# Refining a minibinder against an Orbilia cyclin N-terminal domain-containing protein

Target sequence: MFLVGVLLNVTKTTRAIAMEYYHRLSETERQDFEEFSDIEIFFCLLVIALKYDQDCAPTMGSAIKIFNTYAPMAYEDLELDRMLSLEVTILQALDWDVYYAYQNDDD

Starting binder: PELLEYMKELRRKLKEAKTKEERDFYLVDIIIAILQAGQNPGELTEEEIEEVKKIAKEFLKDYLEMN

A model of the two together, with the target as the first chain:
């Protein structure tokens, strides 16, 4: 048995969660994010979404290691301390409310 | 091979996207695909790994240029 099932769960639900967080961030003051690229922002949002949605989410460090190995950016790699700071900044902007209304929720 | 073809599809969709929101959807998808490639290293040949790296680099470069 391989990890394919875990990754399949990541593609659909976790994407929806990350995009919801992004929409909520766009309703707040963006000054705290102006030093970060959209790649860094969405990467962090995805990791936060994985931690919320999955019991076996990767750490920020392990996710960064994979990303830097397989998708080296032309000018700079993702840096752990920088991405951990962004993670905290995002969570503060969300008021630490990572709730997502899944499609199966009852009214 | 299936992962590689999916990443090629995502790059094509990125080039056809007309809004930033569409490009952001594809960005999240490519990040997921990159993480999948690293979690299953035994399923890709060295040649497939190099193609994954090439597509990922080109996707991210295109994304940043489009904003």
């Amino acid at each position: 048995m391989f990890l394919v099932g875990v990754l399949l769960n990541v593609t659909k639900t976790t994407r929806a969660i990350a995009m919801e967080y992004y929409h909520r961030l766009s309703e707040t003051e963006r000054q705290d994010f102006e030093e970060f690229s959209d790649i860094e922002i969405f990467f962090c949002l995805l990791v936060i979404a994985l931690k919320y949605d999955q019991d076996c989410a990767p750490t920020m460090g392990s996710a960064i290691k994979i990303f830097n190995t397989y998708a080296p950016m032309a000018y700079e790699d993702l840096e752990l301390d920088r991405m951990l700071s962004l993670e905290v900044t995002i969570l503060q902007a969300l008021d630490w409310d990572v709730y997502y209304a899944y499609q199966n929720d009852d009214d | 091979p299936e992962l590689l073809e999916y990443m090629k599809e995502l790059r094509r969709k990125l080039k056809e996207a007309k809004t930033k929101e569409e490009r952001d959807f594809y960005l999240v998808d490519i990040i997921i695909a990159i993480l999948q490639a690293g979690q299953n290293p035994g399923e890709l040949t060295e040649e497939e790994i190099e193609e994954v790296k090439k597509i990922a680099k080109e996707f991210l470069k295109d994304y940043l240029e489009m904003n």

The site is a largely hydrophobic, helical surface. Binder helix 2 lies against target Phe42, Phe43, Leu46 and Phe67, with charged Arg15 and Asp38 nearby, while helix 3 reaches target Ile39, Tyr70 and Ala71. All structures and binding outcomes here are computed, not measured. Each step makes replacements in the template, the best design so far.

## Step 1: Val28 to Leu, Ile34 to Thr, Lys57 to Ser

Per the model, these replacements boost predicted affinity, and they enter the template. The longer Leu28 adds target Ala18 to its contacts with Arg15 and Phe42. Thr34 keeps target Phe67 and trades Ala71 for Tyr70. Ser57 hydrogen-bonds to the backbone of target Pro72, which lysine only grazed. Any of the three could contribute.

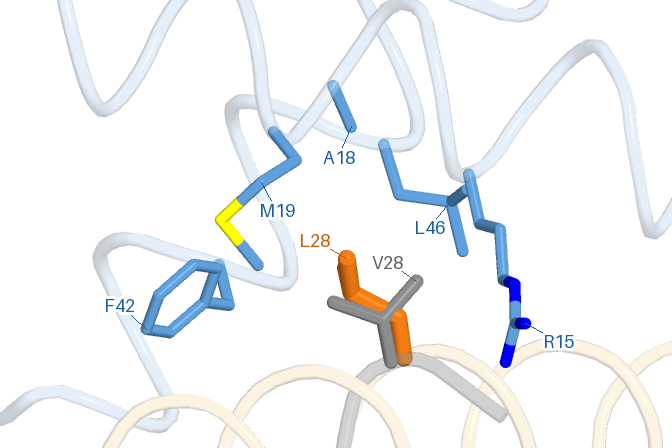
Val28 to Leu near target Arg15, Ala18 and Phe42, with the old side chain gray, the new orange and the target blue. These views use one predicted model apiece and draw its polar contacts as dashes; some don't hold up in repeat predictions, and the text doesn't count them.

## Step 2: Leu28 to His, Leu35 to Trp, Leu64 to Phe

The predicted result is a large loss relative to the template. The variant cannot be placed reliably, so its contacts are unknown. Rings may fit poorly where the leucines met target Phe42, Ile66 and Ile39.

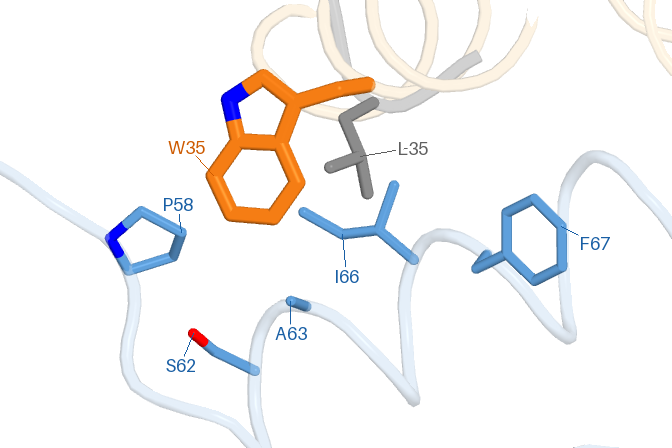
Leu35 to Trp, overlaid on the earlier pose, near target Ala63, Ile66 and Phe67.

## Step 3: Phe25 to Tyr, Leu27 to Ile, Leu35 to Met

This variant shows poorer predicted binding. Tyr25 still meets target Arg15 and Met19, Ile27 keeps target Ile39 and Phe42, and Met35 adds target Phe67 to Ala63 and Ile66. The contacts do not explain the decline.

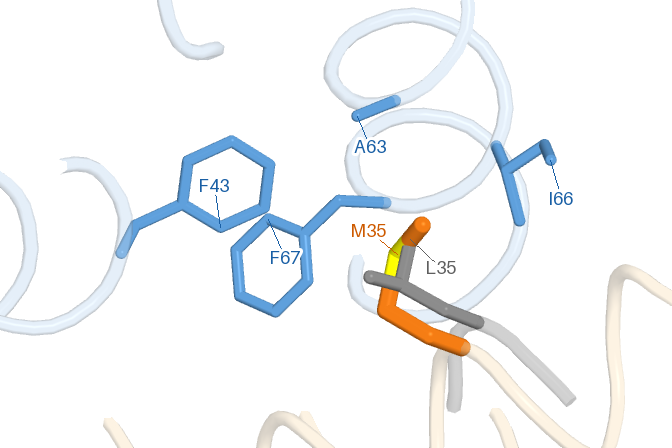
Leu35 to Met beside target Ala63, Ile66 and Phe67.

## Step 4: Leu28 to Gly, Ile31 to Phe, Tyr63 to Trp

These replacements are predicted to lower affinity sharply, and no dependable pose emerges. Glycine removes the side chain covering target Ala18 and Phe42 and may destabilize the helix. Phe31 and Trp63 add bulk where the template meets target Phe43 and Ile39, respectively.

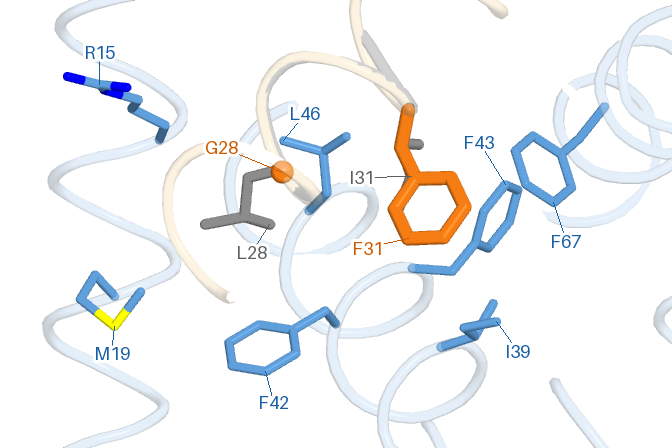
Ile31 to Phe and Leu28 to Gly, overlaid on the earlier pose, near target Phe42, Phe43 and Leu46.

## Step 5: Leu27 to Phe, Gly38 to Leu, Lys53 to Tyr

Modelled binding falls far below the template's, and the binder shifts. Leu38 gains packing on target Tyr70, but Tyr53 loses it, and Phe27 loses target Ile39. Binder Lys20's salt bridge to target Asp38 also breaks. The added bulk may displace the helices.

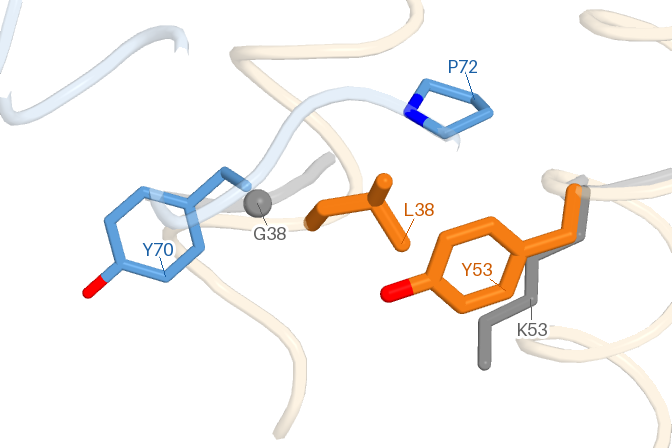
Lys53 to Tyr and Gly38 to Leu near target Tyr70 and Pro72, with the old binder overlaid on the new pose.

## Step 6: Asp24 to Asn, Phe25 to Glu, Pro41 to Ala

This variant shows better predicted binding and becomes the template. Asn24 removes a negative charge near target Asp38 and hydrogen-bonds to target Tyr22. Glu25 forms a salt bridge with target Arg15, where phenylalanine only packed, and keeps Met19. Ala41 rests on target Tyr70, which proline hardly reached. Better charge matching is a plausible cause.

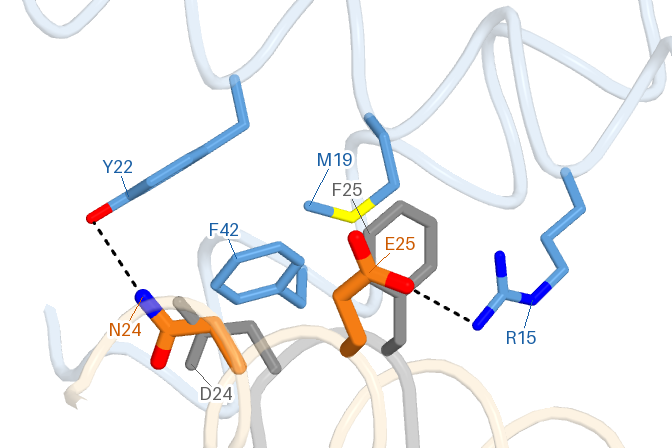
Asp24 to Asn and Phe25 to Glu beside target Arg15, Met19 and Tyr22.

## Step 7: Ala17 to Ser, Tyr63 to Phe, Leu64 to Val

Predicted affinity hardly changes, so the template stays. Phe63 still touches target Asp38 but lacks tyrosine's hydrogen bond, and the shorter Val64 nearly loses target Ile39. Loop position 17 has no lasting contact either way. These helix 3 interactions appear dispensable.

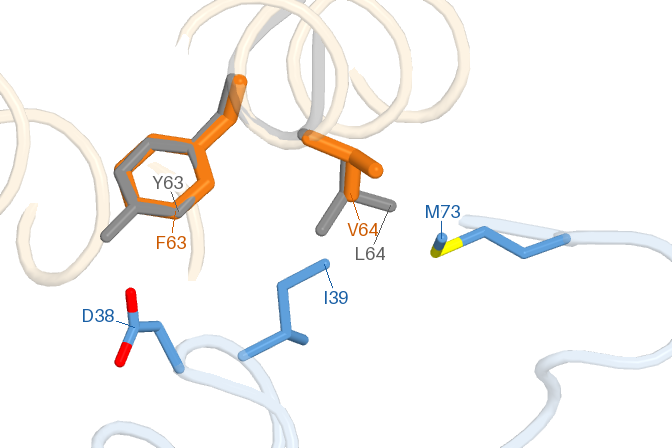
Tyr63 to Phe and Leu64 to Val near target Asp38 and Ile39.

## Step 8: Glu25 to Phe, Thr34 to Ile, Ser57 to Lys

The computed result is a loss relative to the template. Ile34 meets the same target residues as threonine: Phe67, Tyr70 and Ala71. Phe25 gives up the salt bridge to target Arg15, and Lys57 the hydrogen bond to target Pro72, suggesting that one or both polar links matter.

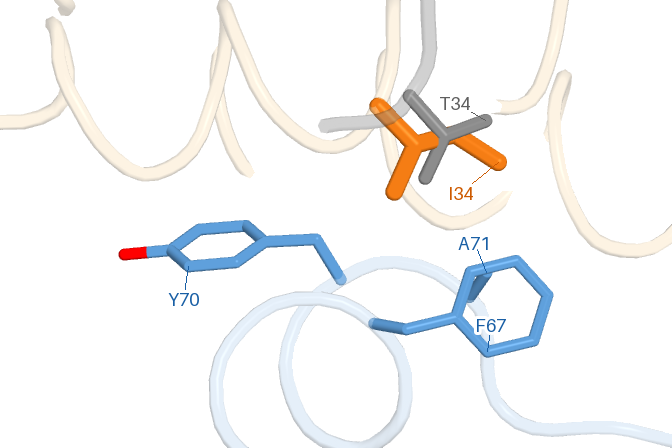
Thr34 to Ile beside target Phe67, Tyr70 and Ala71.

## Step 9: Pro1 to Asn, Leu28 to Asn, Ile31 to Leu

This variant shows weaker modelled binding. Asn28 hydrogen-bonds to the backbone of target Arg15 but loses target Ala18 and Leu46, perhaps a poor trade on a hydrophobic surface. Leu31 keeps target Phe42, Phe43 and Phe67, and position 1 stays off the interface.

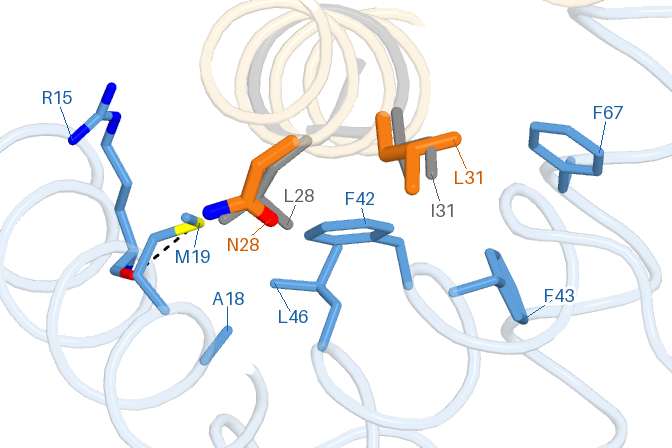
Ile31 to Leu and Leu28 to Asn among target Arg15, Phe42 and Leu46.

## Step 10: Glu2 to Ala, Ala17 to Ser, Lys61 to Leu

These replacements are expected to raise affinity, and all join the template. Leu61 packs against target Met73, whereas lysine had no stable partner. Positions 2 and 17 make no steady contact, so the new hydrophobic pairing is the likeliest explanation, though it is not tested alone.

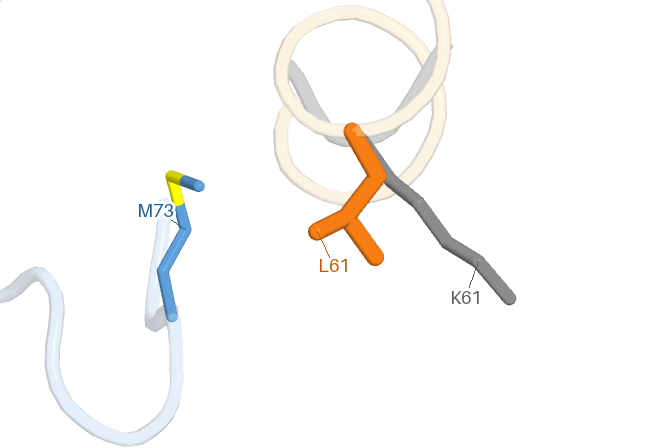
Lys61 to Leu beside target Met73.

## Step 11: Leu35 to Asn, Leu60 to Met, Leu61 to Glu

The predicted result is a steep drop from the template. Asn35 hydrogen-bonds to the backbone of target Phe67 but loses target Phe43 and Ala63. Glu61 abandons target Met73, while Met60 keeps leucine's partners. Polar groups probably suit these hydrophobic patches poorly.

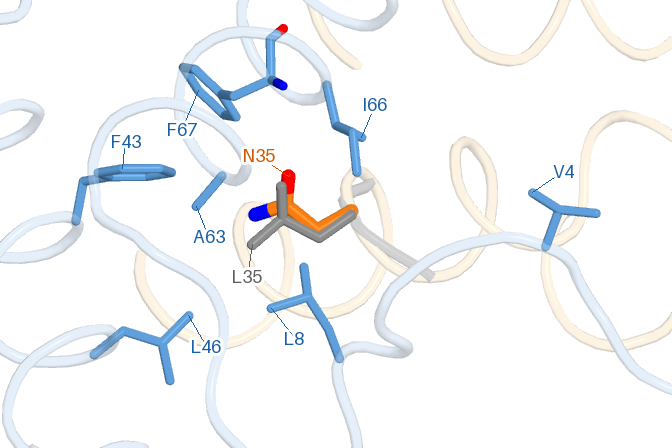
Leu35 to Asn among target Phe43, Ala63 and Phe67.

## Step 12: Leu35 to Phe, Gln39 to Met, Tyr63 to Arg

This variant shows much poorer predicted binding, in a shifted pose. Phe35 trades target Phe43 and Phe67 for Val10 and Leu50, perhaps because its ring cannot fit leucine's space. Met39 moves to target Ile66, losing glutamine's hydrogen bond to the target Val4 backbone. Arg63 loses tyrosine's hold on target Asp38 despite its complementary charge.

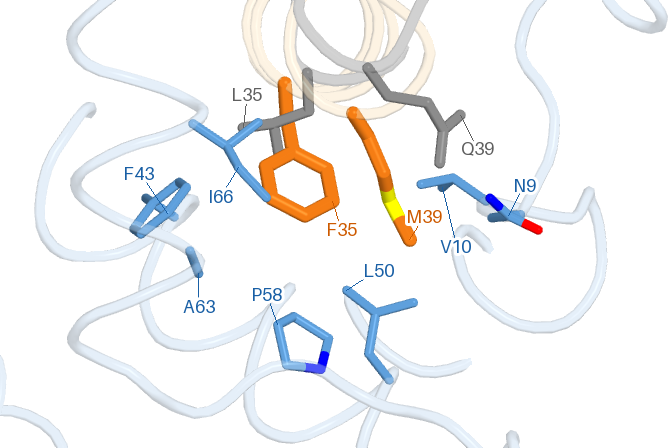
Leu35 to Phe and Gln39 to Met near target Val10, Leu50 and Ile66.

## Step 13: Asn24 to Glu, Leu27 to Glu, Thr34 to Arg

These replacements cut computed affinity severely, and the model finds no trustworthy pose. Both glutamates would sit near target Asp38, inviting repulsion, while Arg34 would put a long, charged side chain against target Phe67 and Tyr70.

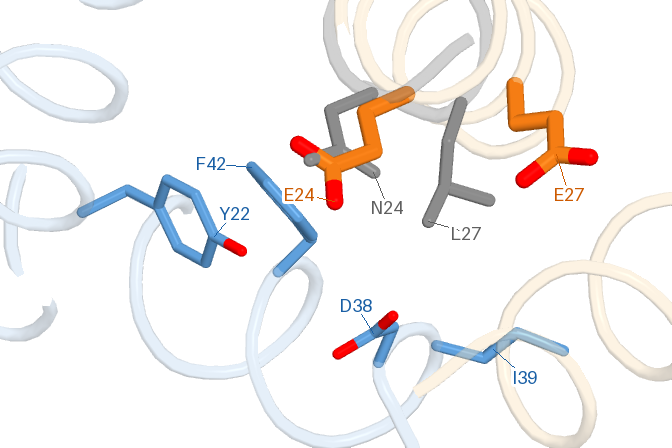
Asn24 to Glu and Leu27 to Glu, overlaid on the earlier pose, near target Asp38 and Phe42.

## Step 14: Glu21 to Phe, Glu25 to Tyr, Ser57 to Leu

Computed binding lands far below the template's. Phe21 replaces a faint contact with target His23, joining Tyr25 on target Met19. The salt bridge from position 25 to target Arg15 and the hydrogen bond from 57 to target Pro72 disappear, as in step 8. Binder Leu61 also loses target Met73. The extra rings apparently cannot compensate.

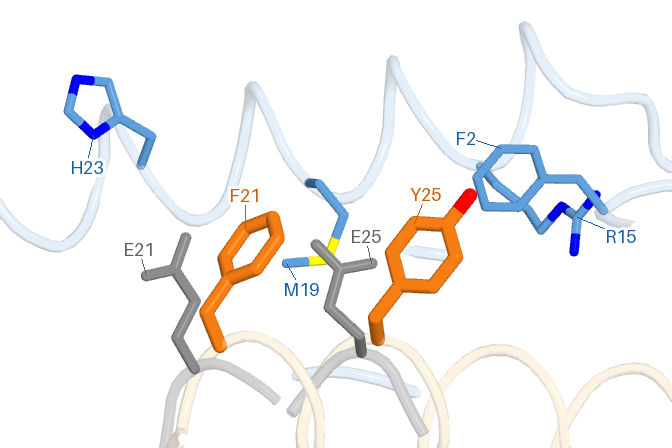
Glu25 to Tyr and Glu21 to Phe near target Arg15, Met19 and His23.

## Step 15: Leu28 to Tyr, Thr34 to Phe, Ala41 to Glu

This variant shows far weaker predicted binding, and its placement is uncertain. Tyr28 may overfill leucine's space between target Arg15, Met19 and Leu46. Phe34 and Glu41 may crowd target Tyr70, where smaller residues sat.

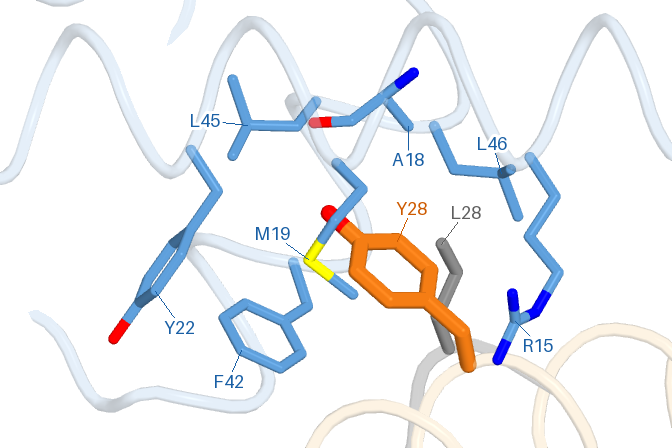
Leu28 to Tyr among target Arg15, Met19 and Leu46.

## Step 16: Asp29 to Glu, Ile31 to Phe, Leu64 to Ser

These replacements are predicted to reduce affinity greatly. Phe31 adds target Ile39 and Leu46 to its contacts, but binder Leu28 loses Leu46. Neither Glu29 nor binder Glu25 retains a salt bridge to target Arg15, and Ser64 only brushes target Ile39. The larger ring may disturb its neighbors.

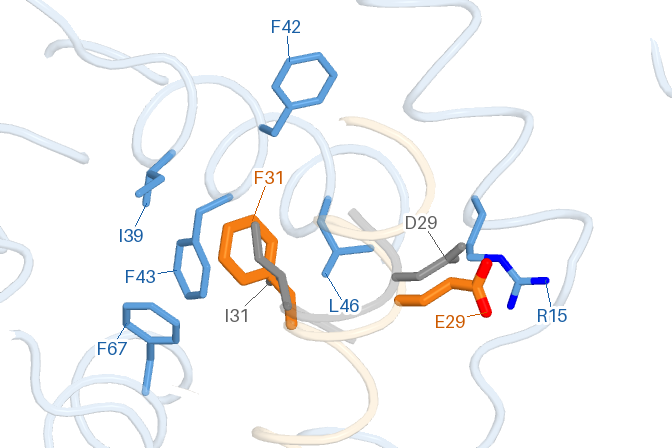
Ile31 to Phe and Asp29 to Glu near target Arg15, Phe42 and Leu46.

## What this target wants from a binder

The best design comes from step 10 and carries the replacements of steps 1, 6 and 10. It is predicted to bind far better than the start, with a confidently modelled interface.

Final binder: PALLEYMKELRRKLKESKTKEERNEYLLDIIIATLQAGQNAGELTEEEIEEVKKIASEFLLDYLEMN

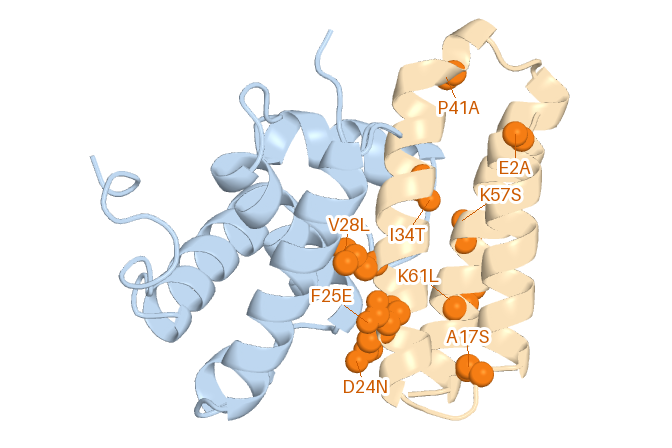
The final complex, target pale blue and binder pale orange, with changed side chains as orange spheres.

Because replacements come in groups, single-position preferences are inferences. The predictions favor an aliphatic core of binder Leu27, Leu28, Ile31 and Leu35 against target Phe42, Phe43, Leu46 and Phe67, extended by binder Leu60 and Leu61 on target Met73. Compact Thr34 and Ala41 suit target Tyr70.

Around that core, they favor matched polar groups: binder Glu25 and Asp29 for target Arg15, neutral Asn24 for target Tyr22, Lys20 for target Asp38, and Ser57 for the target Pro72 backbone. Binder positions 63 and 64 appear to tolerate modest trimming.

The predictions disfavor aromatic or polar residues in the core, negative charge near target Asp38, and trading the polar links for bulk, even when a larger side chain touches more of the target.